The target was a two-domain glycosyltransferase from Gammaproteobacteria, and the sequence used may represent only one domain. Its site covered two helices, the neighbouring strands and the loops between them, combining hydrophobic side chains, exposed backbone and several acidic residues.

Target sequence: MSNRLSVVMIAKNAADLLPDCLGSVSWADEIIVLDSGSTDNTVELARGLGAQVYTHTDWRGYGIQRQRAQDYATGDWVFDDRYR

Starting binder, a nanobody (VHH) of 125 residues: QVQLVESGGGVVQTGDSLMLSCTVSGHTSSIFAYGWFRQTPRKQREFVAAINRRKGYTIYGNSVKGRFTVSRDNAKNMVYLRMNSLKPEDTAVYFCAVKLSSLAPIQRRDRYDYWGQGTQVTVSS

Predicted structure:
């Protein structure tokens, strides 16, 4: 059994926070960022740091956005890094 | 296909600054990111800093954040690590490394494809 770990997080206009957030999960095999419709360089920054970014602008609450992000994860275990 | 040579290591005192350089040669157009890692005896290589080649986005390990700065010069194929406010805990062999793939986080040591031989930094109290 593979022990791959995915980290998922939700982000919108989070360019100034992302390096710290991503740095705190250096142990992750995969990082999924669910973008809620950023207008700053959040998406480009996240991708440039090695995250996989998917955009869903249809905000229906944190729970739905978290589920959307988790659905993209490919790891055996999924860690939800709440907020941003 | 990519070769890396670190330089600039040495013996310094607590509180000093030092700049490490890494000369990168070979097929550099395919490089996604550069990383700096360090190794002490009895520990695995620790992530220090990384920089995305195209856009220059950076990420730092918690123990060096605010003290170290990574940069690169794509025209010269150089990568730099400026180390300020050095502490004895920063004593290590420092390695630069190249990551070709965009598919894993740039702080992940095991996803780097090419490594230099390392340069020793020793910080005296």
């Amino acid at each position: 059994m593979s022990n791959r770990l995915s980290v998922v997080m939700i982000a919108k206009n989070a360019a100034d926070l992302l390096p710290d957030c991503l740095g705190s999960v250096s142990w992750a095999d995969e990082i999924i960022v669910l973008d809620s419709g950023s207008t700053d360089n959040t998406v480009e920054l996240a991708r440039g740091l090695g995250a996989q970014v998917y955009t869903h602008t249809d905000w229906r609450g944190y729970g739905i956005q978290r589920q959307r992000a988790q659905d993209y994860a490919t790891g055996d275990w999924v860690f939800d890094d709440r907020y941003r | 296909q990519v070769q890396l040579v670190e330089s600039g290591g040495g013996v310094v005192q607590t509180g000093d600054s030092l700049m490490l350089s890494c000369t990168v040669s070979g097929h550099t157009s395919s490089i996604f990111a550069y990383g700096w890692f360090r190794q002490t005896p009895r520990k695995q290589r620790e992530f220090v800093a990384a920089i995305n080649r195209r856009k220059g986005y950076t990420i730092y390990g918690n123990s060096v954040k605010g003290r170290f700065t990574v940069s690169r010069d794509n025209a010269k194929n150089m990568v730099y690590l400026r180390m300020n406010s050095l502490k004895p805990e920063d004593t290590a062999v420092y390695f630069c490394a190249v990551k070709l793939s965009s598919l894993a986080p740039i702080q992940r040591r095991d996803r780097y494809d090419y490594w230099g031989q390392g340069t020793q930094v020793t910080v005296s109290s």

Binding was never measured; all structures and outcomes here were computed predictions. Numbering is sequential along each chain and follows no antibody scheme, and residues belong to the binder unless marked as the target's.

In the starting model, Phe32 of CDR1 lay against target Gly48 and Gly50. From CDR2, Asn52, Lys55 and Tyr57 met the helix carrying target Glu44, Leu45 and Gly48, while framework Lys65 paired with target Asp20. CDR3 residues 105 to 108 ran from target Ile31 and Leu49 to the loop around target Asp29. Each variant was made from the best design so far, called the parent sequence, and compared with it.

When the binder took on Leu103→Ser + Pro105→Phe, its predicted engagement with the target was impaired. In CDR3, Leu103 had only grazed target Gly50 and Gln52, while Pro105 had rested on target Ile31. The variant could not be placed reliably, so neither the small polar serine nor the bulky ring could be singled out.

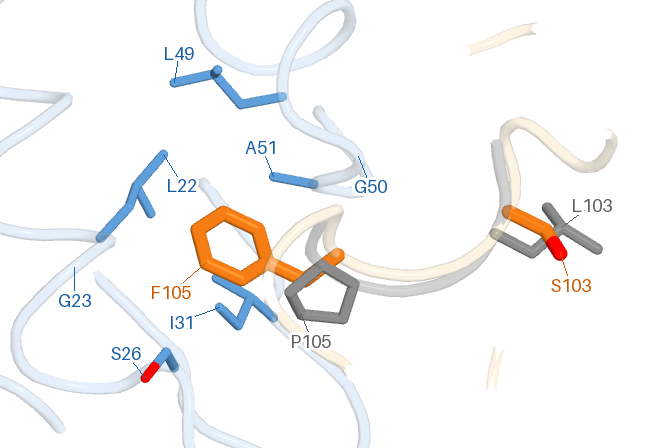
Pro105→Phe + Leu103→Ser, with old side chains in gray, new ones in orange and target residues, including Leu22, Ile31 and Gly50, in blue. Throughout, dashed lines are the polar contacts of just the one model drawn; only those that persist from model to model count as bonds in the text.

The expected effect of Tyr57→His + Pro105→Lys on affinity was strongly detrimental. Tyr57 had hydrogen-bonded to target Glu44 and lain against target Glu44 and Leu45. No dependable pose emerged, but histidine has a shorter reach, and a lysine charge beside the hydrophobic target Ile31 may have been costly.

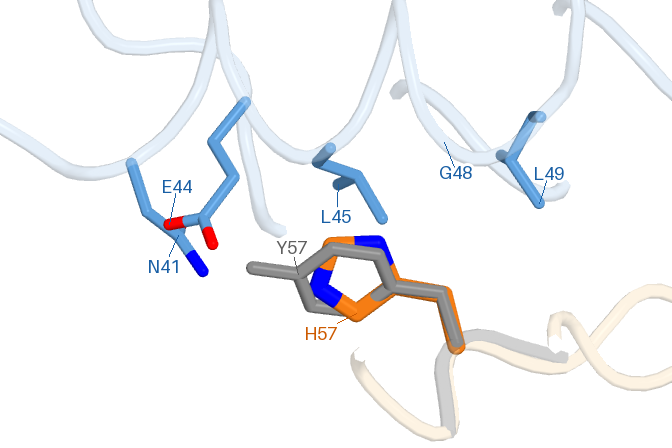
Tyr57→His, laid onto the parent's pose, beside target Asn41, Glu44 and Leu45.

Per the model, Phe32→Leu + Thr58→Phe + Leu103→Phe probably impaired recognition of the target. The variant removed the ring covering target Gly48 and Gly50 and added rings at two peripheral positions, including 58 in CDR2, which had just brushed target Pro19 and Leu49. Where the new side chains settled was uncertain.

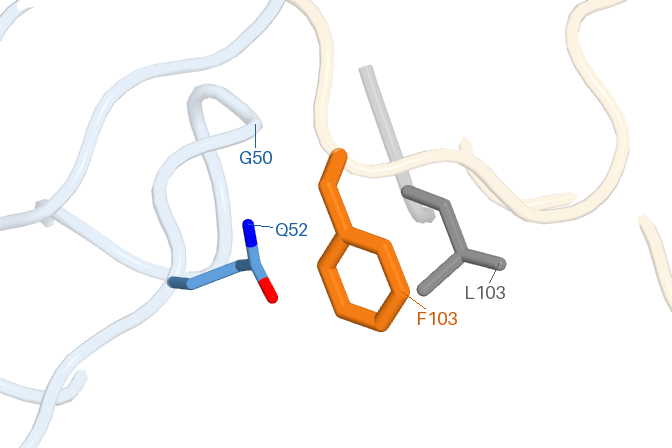
Leu103→Phe beside target Gly50 and Gln52.

With the parent sequence as the baseline, Phe32→Ser + Arg108→Met sharply lowered predicted affinity. Arg108 had formed a salt bridge with target Asp29 and a hydrogen bond to the backbone of target Ala28. Methionine can replace neither, and serine offers little of the surface of Phe32, so both losses plausibly mattered, although the complex was not modelled with confidence.

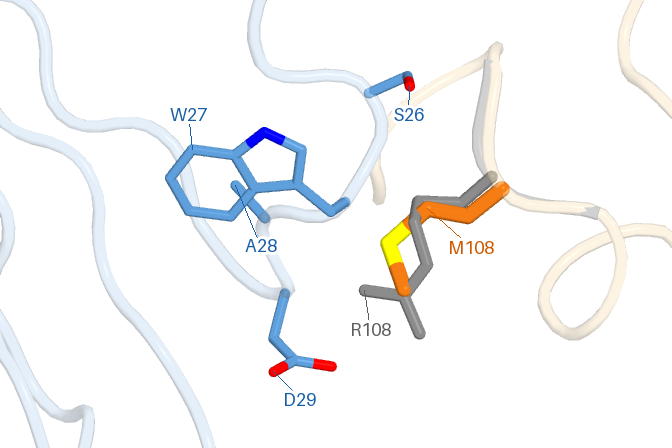
Arg108→Met, laid onto the parent's pose, beside target Ser26, Trp27, Ala28 and Asp29.

Once the binder carried Asn52→Gly + Pro105→Phe, its modelled engagement was weakened. Glycine removed the amide that had hydrogen-bonded to the backbone of target Gly48, and phenylalanine replaced the compact proline on target Ile31. Both substitutions may also have loosened their loops, but the pose was too uncertain to tell.

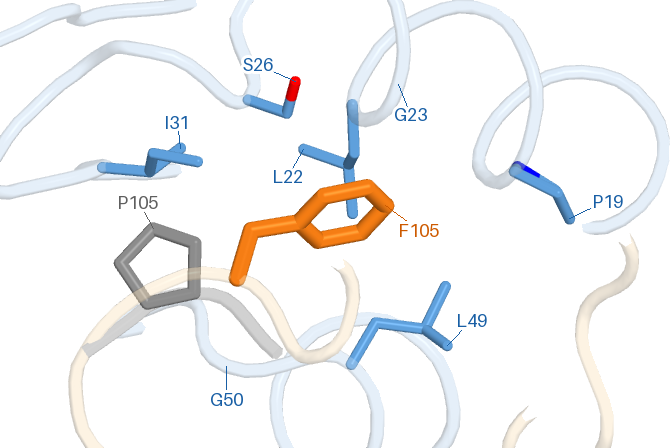
Pro105→Phe among target Leu22, Ser26, Ile31 and Leu49.

For Phe32→Leu + Asn52→Ser + Tyr57→Phe, the computed effect on affinity was severely detrimental. All three trimmed groups facing one target helix: the ring over target Gly48, the amide bonded to its backbone, and the hydroxyl bonded to target Glu44. The variant had no trustworthy placement, and the separate costs remained unknown.

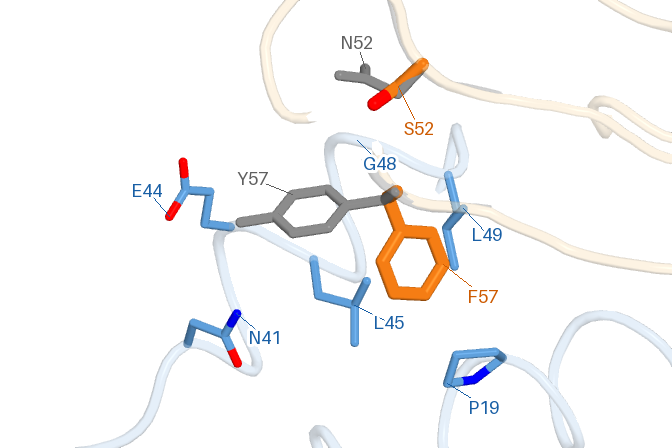
Tyr57→Phe + Asn52→Ser, laid onto the parent's pose, near target Glu44, Leu45 and Gly48.

According to the model, Lys55→Tyr + Pro105→Leu probably enhanced recognition, and this variant became the parent sequence. Where proline had reached only target Ile31, Leu105 touched target Leu22, Val25, Ile31 and Gly50. Tyr55 stayed against target Glu44 but gave up the salt bridge. Elsewhere, Leu103 settled on target Gln52 and Arg111 paired with target Asp29, while Ile59 left target Leu22 and Gly23. Better filling of the hydrophobic patch by leucine seemed the likeliest explanation, although the two substitutions were not tested apart.

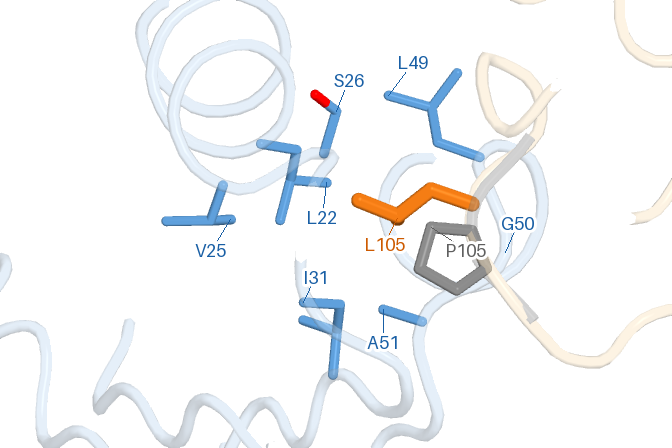
Pro105→Leu among target Leu22, Val25, Ile31 and Gly50.

Against the new parent sequence, Phe32→Leu + Leu105→Ile greatly lowered expected affinity. Isoleucine is as hydrophobic as leucine but branches closer to the backbone, which may have suited target Leu22, Val25 and Ile31 less well. With no reliable structure, losing the Phe32 ring was an equally plausible cause.

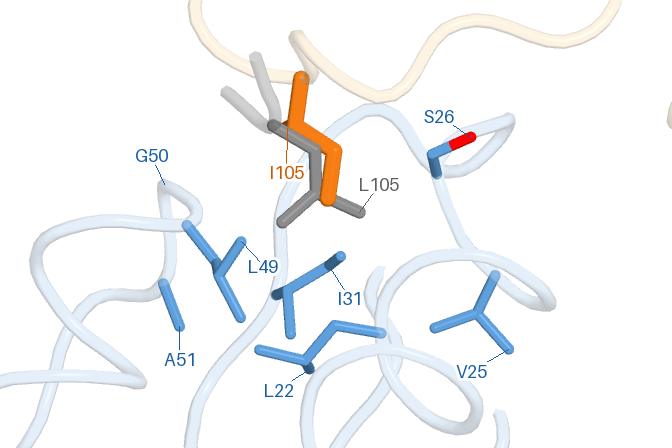
Leu105→Ile among target Leu22, Val25 and Ile31.

When the binder took on Asn52→Leu + Arg108→Leu, its predicted engagement was badly impaired. The old side chains had hydrogen-bonded to the backbone of target Gly48 and Ala28, respectively, and Arg108 had also paired with target Asp29. The new contacts were unresolved, but leucine side chains cannot supply these polar interactions.

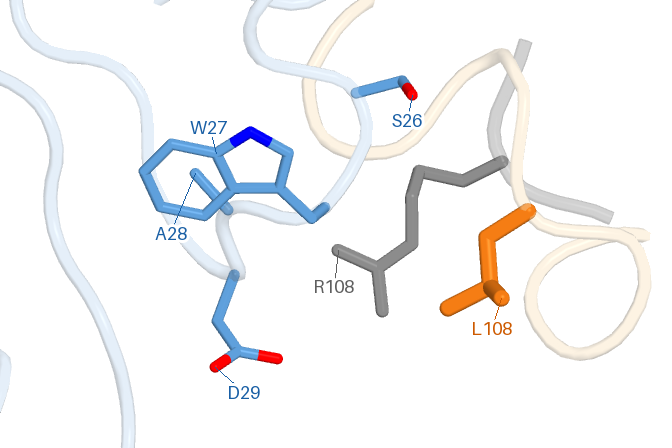
Arg108→Leu, laid onto the parent's pose, beside target Ala28 and Asp29.

The modelled effect of Phe32→His + Tyr55→Lys + Leu103→Phe on affinity was strongly detrimental. A smaller, more polar ring replaced the one over target Gly48 and Gly50, a bulkier residue replaced the leucine on target Gln52, and position 55 regained its original lysine. No convincing pose was found to show which mattered.

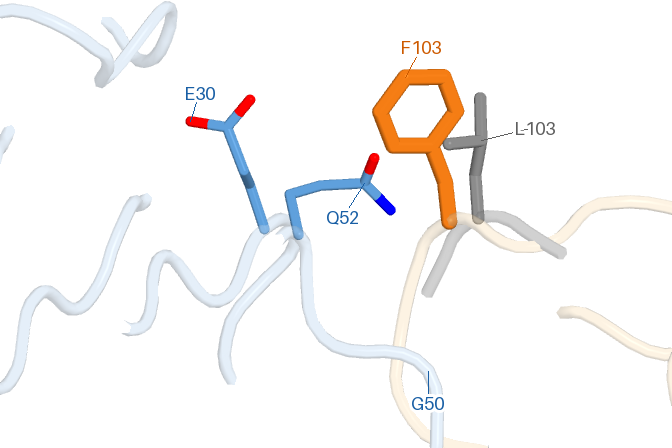
Leu103→Phe near target Glu30, Gly50 and Gln52.

Per the model, Leu103→Gln + Ala104→Gly + Arg111→Lys probably enhanced recognition, and all three substitutions were carried forward. Gln103 still lay against target Gln52, and Gly104 kept the main-chain hydrogen bond that alanine had made with target Gly50. Lys111, however, hardly reached target Asp29, losing the arginine's salt bridge, and Asp110 came close to that same negative charge. These contacts did not explain the gain, though glycine may have let CDR3 bend with less strain.

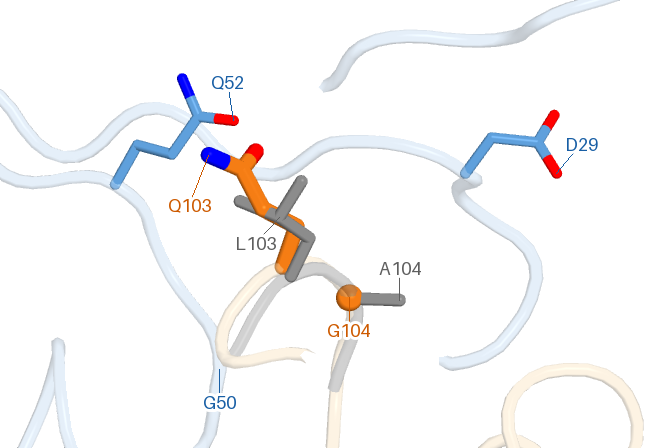
Ala104→Gly + Leu103→Gln near target Asp29, Gly50 and Gln52.

With that parent sequence as the baseline, Phe32→Tyr + Gly104→Tyr lowered computed affinity steeply. Tyr32 gained hydrogen bonds to the backbone of target Arg47, Gly48 and Gly50. Tyr104 leaned on target Asp29 but lost the main-chain bond to target Gly50, and the salt bridge between Arg108 and target Asp29 disappeared. Disruption of CDR3 may therefore have outweighed the new bonds from CDR1.

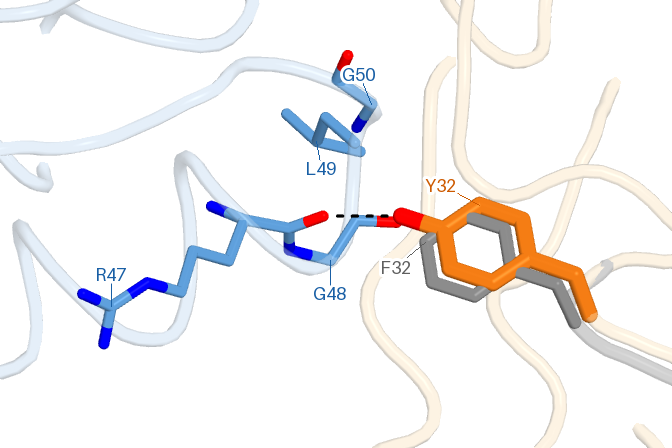
Phe32→Tyr beside target Arg47, Gly48 and Gly50.

With Leu105→Phe + Arg108→Gln in the binder, engagement was predicted to be greatly impaired. Phe105 kept target Leu22 and Ile31 but exchanged target Val25 for target Ser26 and Leu49. Gln108 still bonded to the backbone of the target loop yet, being neutral, made no salt bridge with target Asp29. Gln107 also lost its hydrogen bond to the backbone of target Leu22. Either the altered fit or the missing charge could have been responsible.

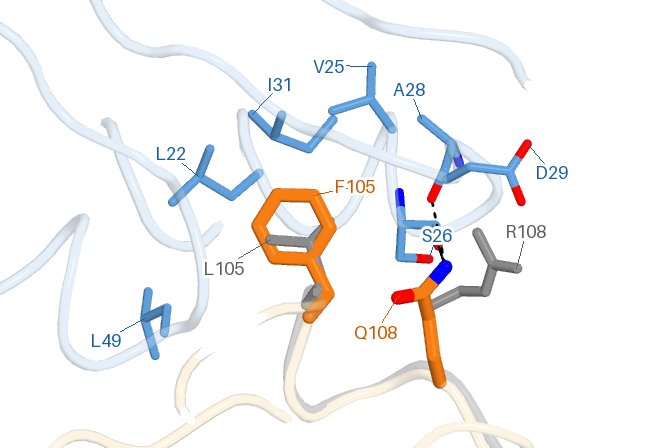
Leu105→Phe + Arg108→Gln near target Leu22, Val25, Asp29 and Ile31.

The expected effect of Tyr57→Thr + Lys111→Arg on affinity was detrimental. Tyr57 had been hydrogen-bonding to target Asn41 and Glu44, whereas the short threonine sat against target Gly48 and Leu49. Arg111 recovered its salt bridge with target Asp29, but Leu105 slipped off target Val25 and Gln107 lost its bond to target Leu22. The restored charge pair apparently could not offset these losses.

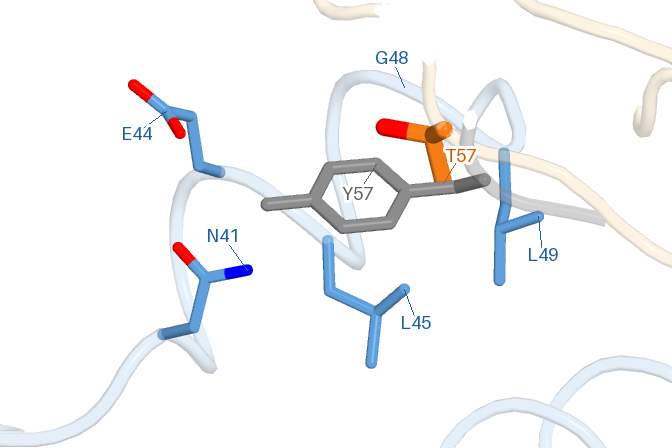
Tyr57→Thr near target Asn41, Glu44, Gly48 and Leu49.

In the model, Tyr55→Phe + Tyr57→Gln + Ile106→Leu probably impaired recognition severely. Phe55 remained on target Glu44, and Leu106 kept both the packing and the main-chain hydrogen bond with target Leu49. Gln57 bonded to the backbone of target Glu44 but no longer to target Asn41. Phe32 lost target Gly50, and Gln107 and Arg108 lost bonds to the backbone of target Leu22 and Ser26, respectively, suggesting a shift across the interface.

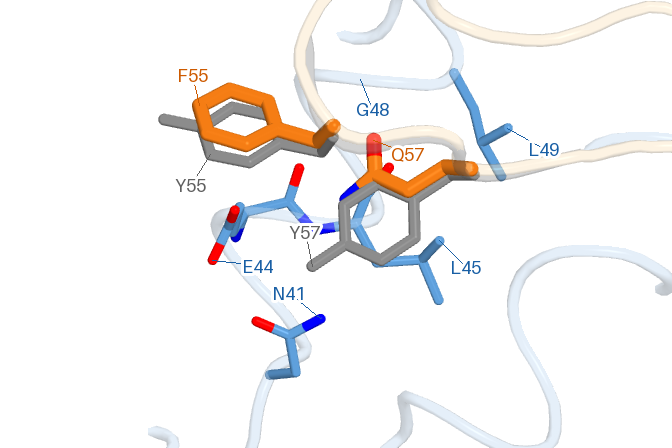
Tyr57→Gln + Tyr55→Phe beside target Asn41, Glu44 and Leu45.

Relative to the parent sequence, Tyr55→Lys + Gln103→Lys raised predicted affinity, and the variant became the next parent. Lys55 restored the salt bridge with target Glu44, while Lys103 lay on target Gln52 as glutamine had. Added positive charge plausibly suited this acidic site. Lys55 had earlier been removed in a variant that improved and restored in one that declined, so the accompanying substitutions may have dominated those results.

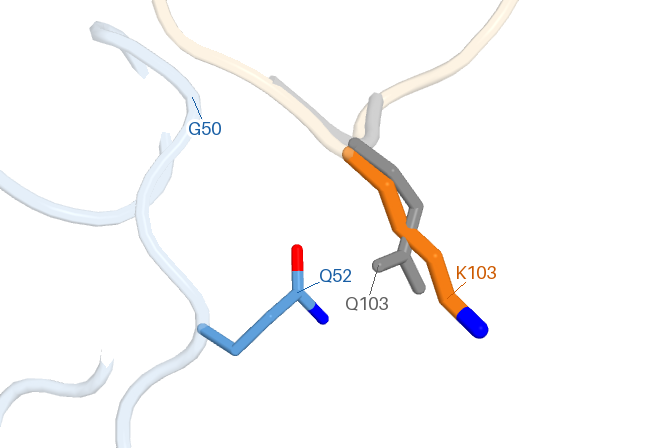
Gln103→Lys beside target Gly50 and Gln52.

When the binder took on Asn52→Asp + Lys55→Arg + Leu105→Pro, its modelled engagement was heavily impaired. Asp52, whose charged side chain cannot donate a hydrogen bond, lost the bond to the backbone of target Gly48. Arg55 kept the salt bridge with target Glu44 but not the packing. Pro105 touched only target Ile31, releasing target Leu22 and Val25, which fitted the idea that leucine filled this patch better.

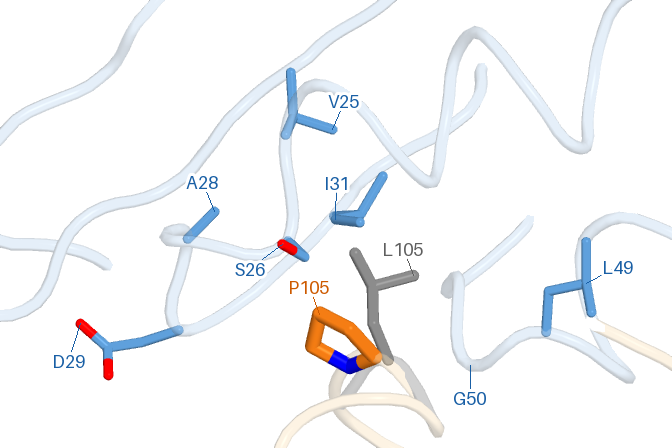
Leu105→Pro near target Val25, Ser26 and Ile31.

For Gly104→Ala + Arg108→Tyr, the computed effect on affinity was strongly detrimental. Arg108 had bonded to the backbone of target Trp27 and Ala28 and paired with target Asp29. The variant's own contacts could not be assigned, but alanine at 104 had bonded to target Gly50 in an earlier parent, making the lost arginine the likelier cause.

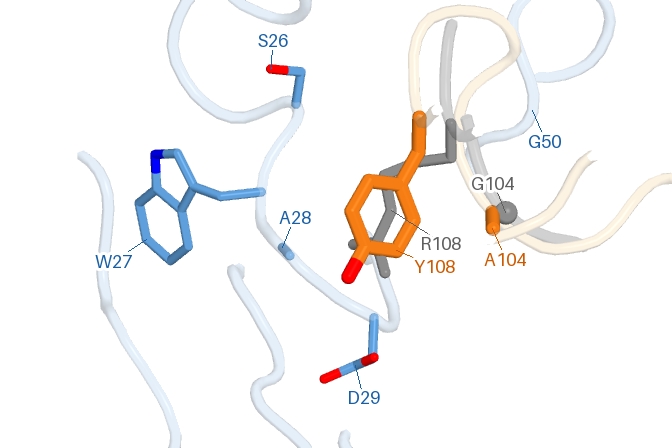
Arg108→Tyr + Gly104→Ala near target Trp27, Ala28, Asp29 and Gly50.

Per the model, Phe32→Arg + Ile106→Asp probably impaired recognition by a wide margin. Both put charges where nonpolar side chains had lain, Phe32 on target Gly48 and Gly50 and Ile106 on target Leu49. Burying unpaired charges is generally costly, though no credible pose was available to confirm that reading.

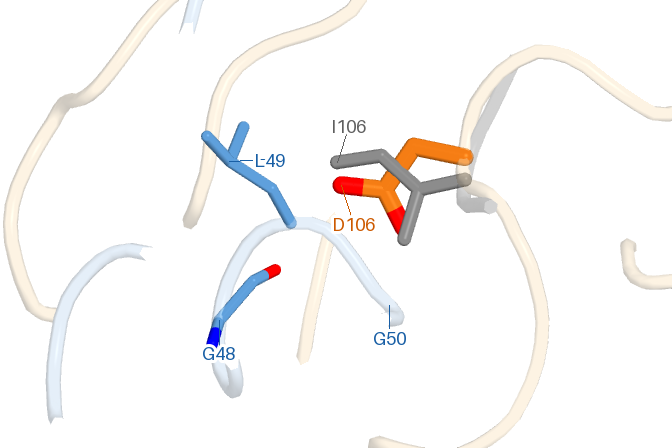
Ile106→Asp beside target Gly48, Leu49 and Gly50.

The best design overall was the parent sequence produced by Tyr55→Lys + Gln103→Lys. It differed from the start by Leu103→Lys + Ala104→Gly + Pro105→Leu + Arg111→Lys, all in CDR3, since position 55 had returned to lysine. It was predicted to be far better than the starting design, with moderate confidence in its modelled interface.

Final sequence: QVQLVESGGGVVQTGDSLMLSCTVSGHTSSIFAYGWFRQTPRKQREFVAAINRRKGYTIYGNSVKGRFTVSRDNAKNMVYLRMNSLKPEDTAVYFCAVKLSSKGLIQRRDKYDYWGQGTQVTVSS

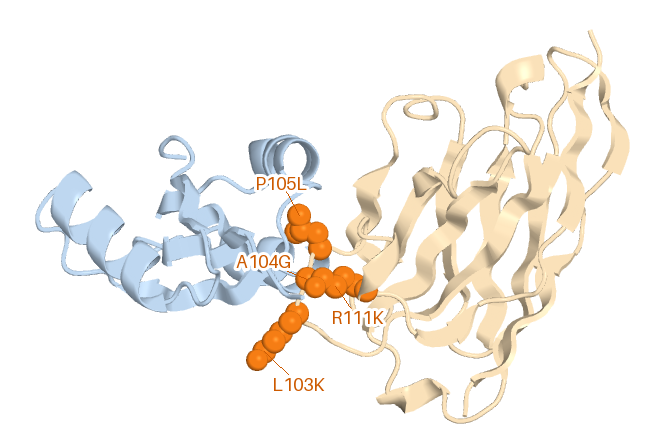
The whole final complex, with the target in pale blue, the binder in pale orange and side chains that differ from the start as orange spheres.

Because every variant combined substitutions, the preferences at single positions remained inferences. In CDR3, the predictions favored leucine at 105 for the hydrophobic patch of target Leu22, Val25 and Ile31, flanked by a small residue at 104 and isoleucine at 106, whose main chains bonded to target Gly50 and Leu49. They also favored keeping the Gln107 bonds to target Leu22 and Ser26, and an arginine at 108 to engage both the target's loop backbone and its Asp29. Along the helix bearing target Glu44, they favored phenylalanine at 32 lying on the target's glycines, asparagine at 52 as a hydrogen-bond donor, and tyrosine at 57 for its reach and hydroxyl. Lysines at 55 and 103 were favored together.

The predictions went against variants that removed the charge at 108, shortened Tyr57, replaced Phe32 or Asn52, put aromatic rings at 103 to 105, or introduced charge at 105 or 106. Overall, they favored a close aliphatic fit at the centre of the site, hydrogen bonds to the exposed backbone around it, and positive side chains facing target Asp20, Asp29 and Glu44.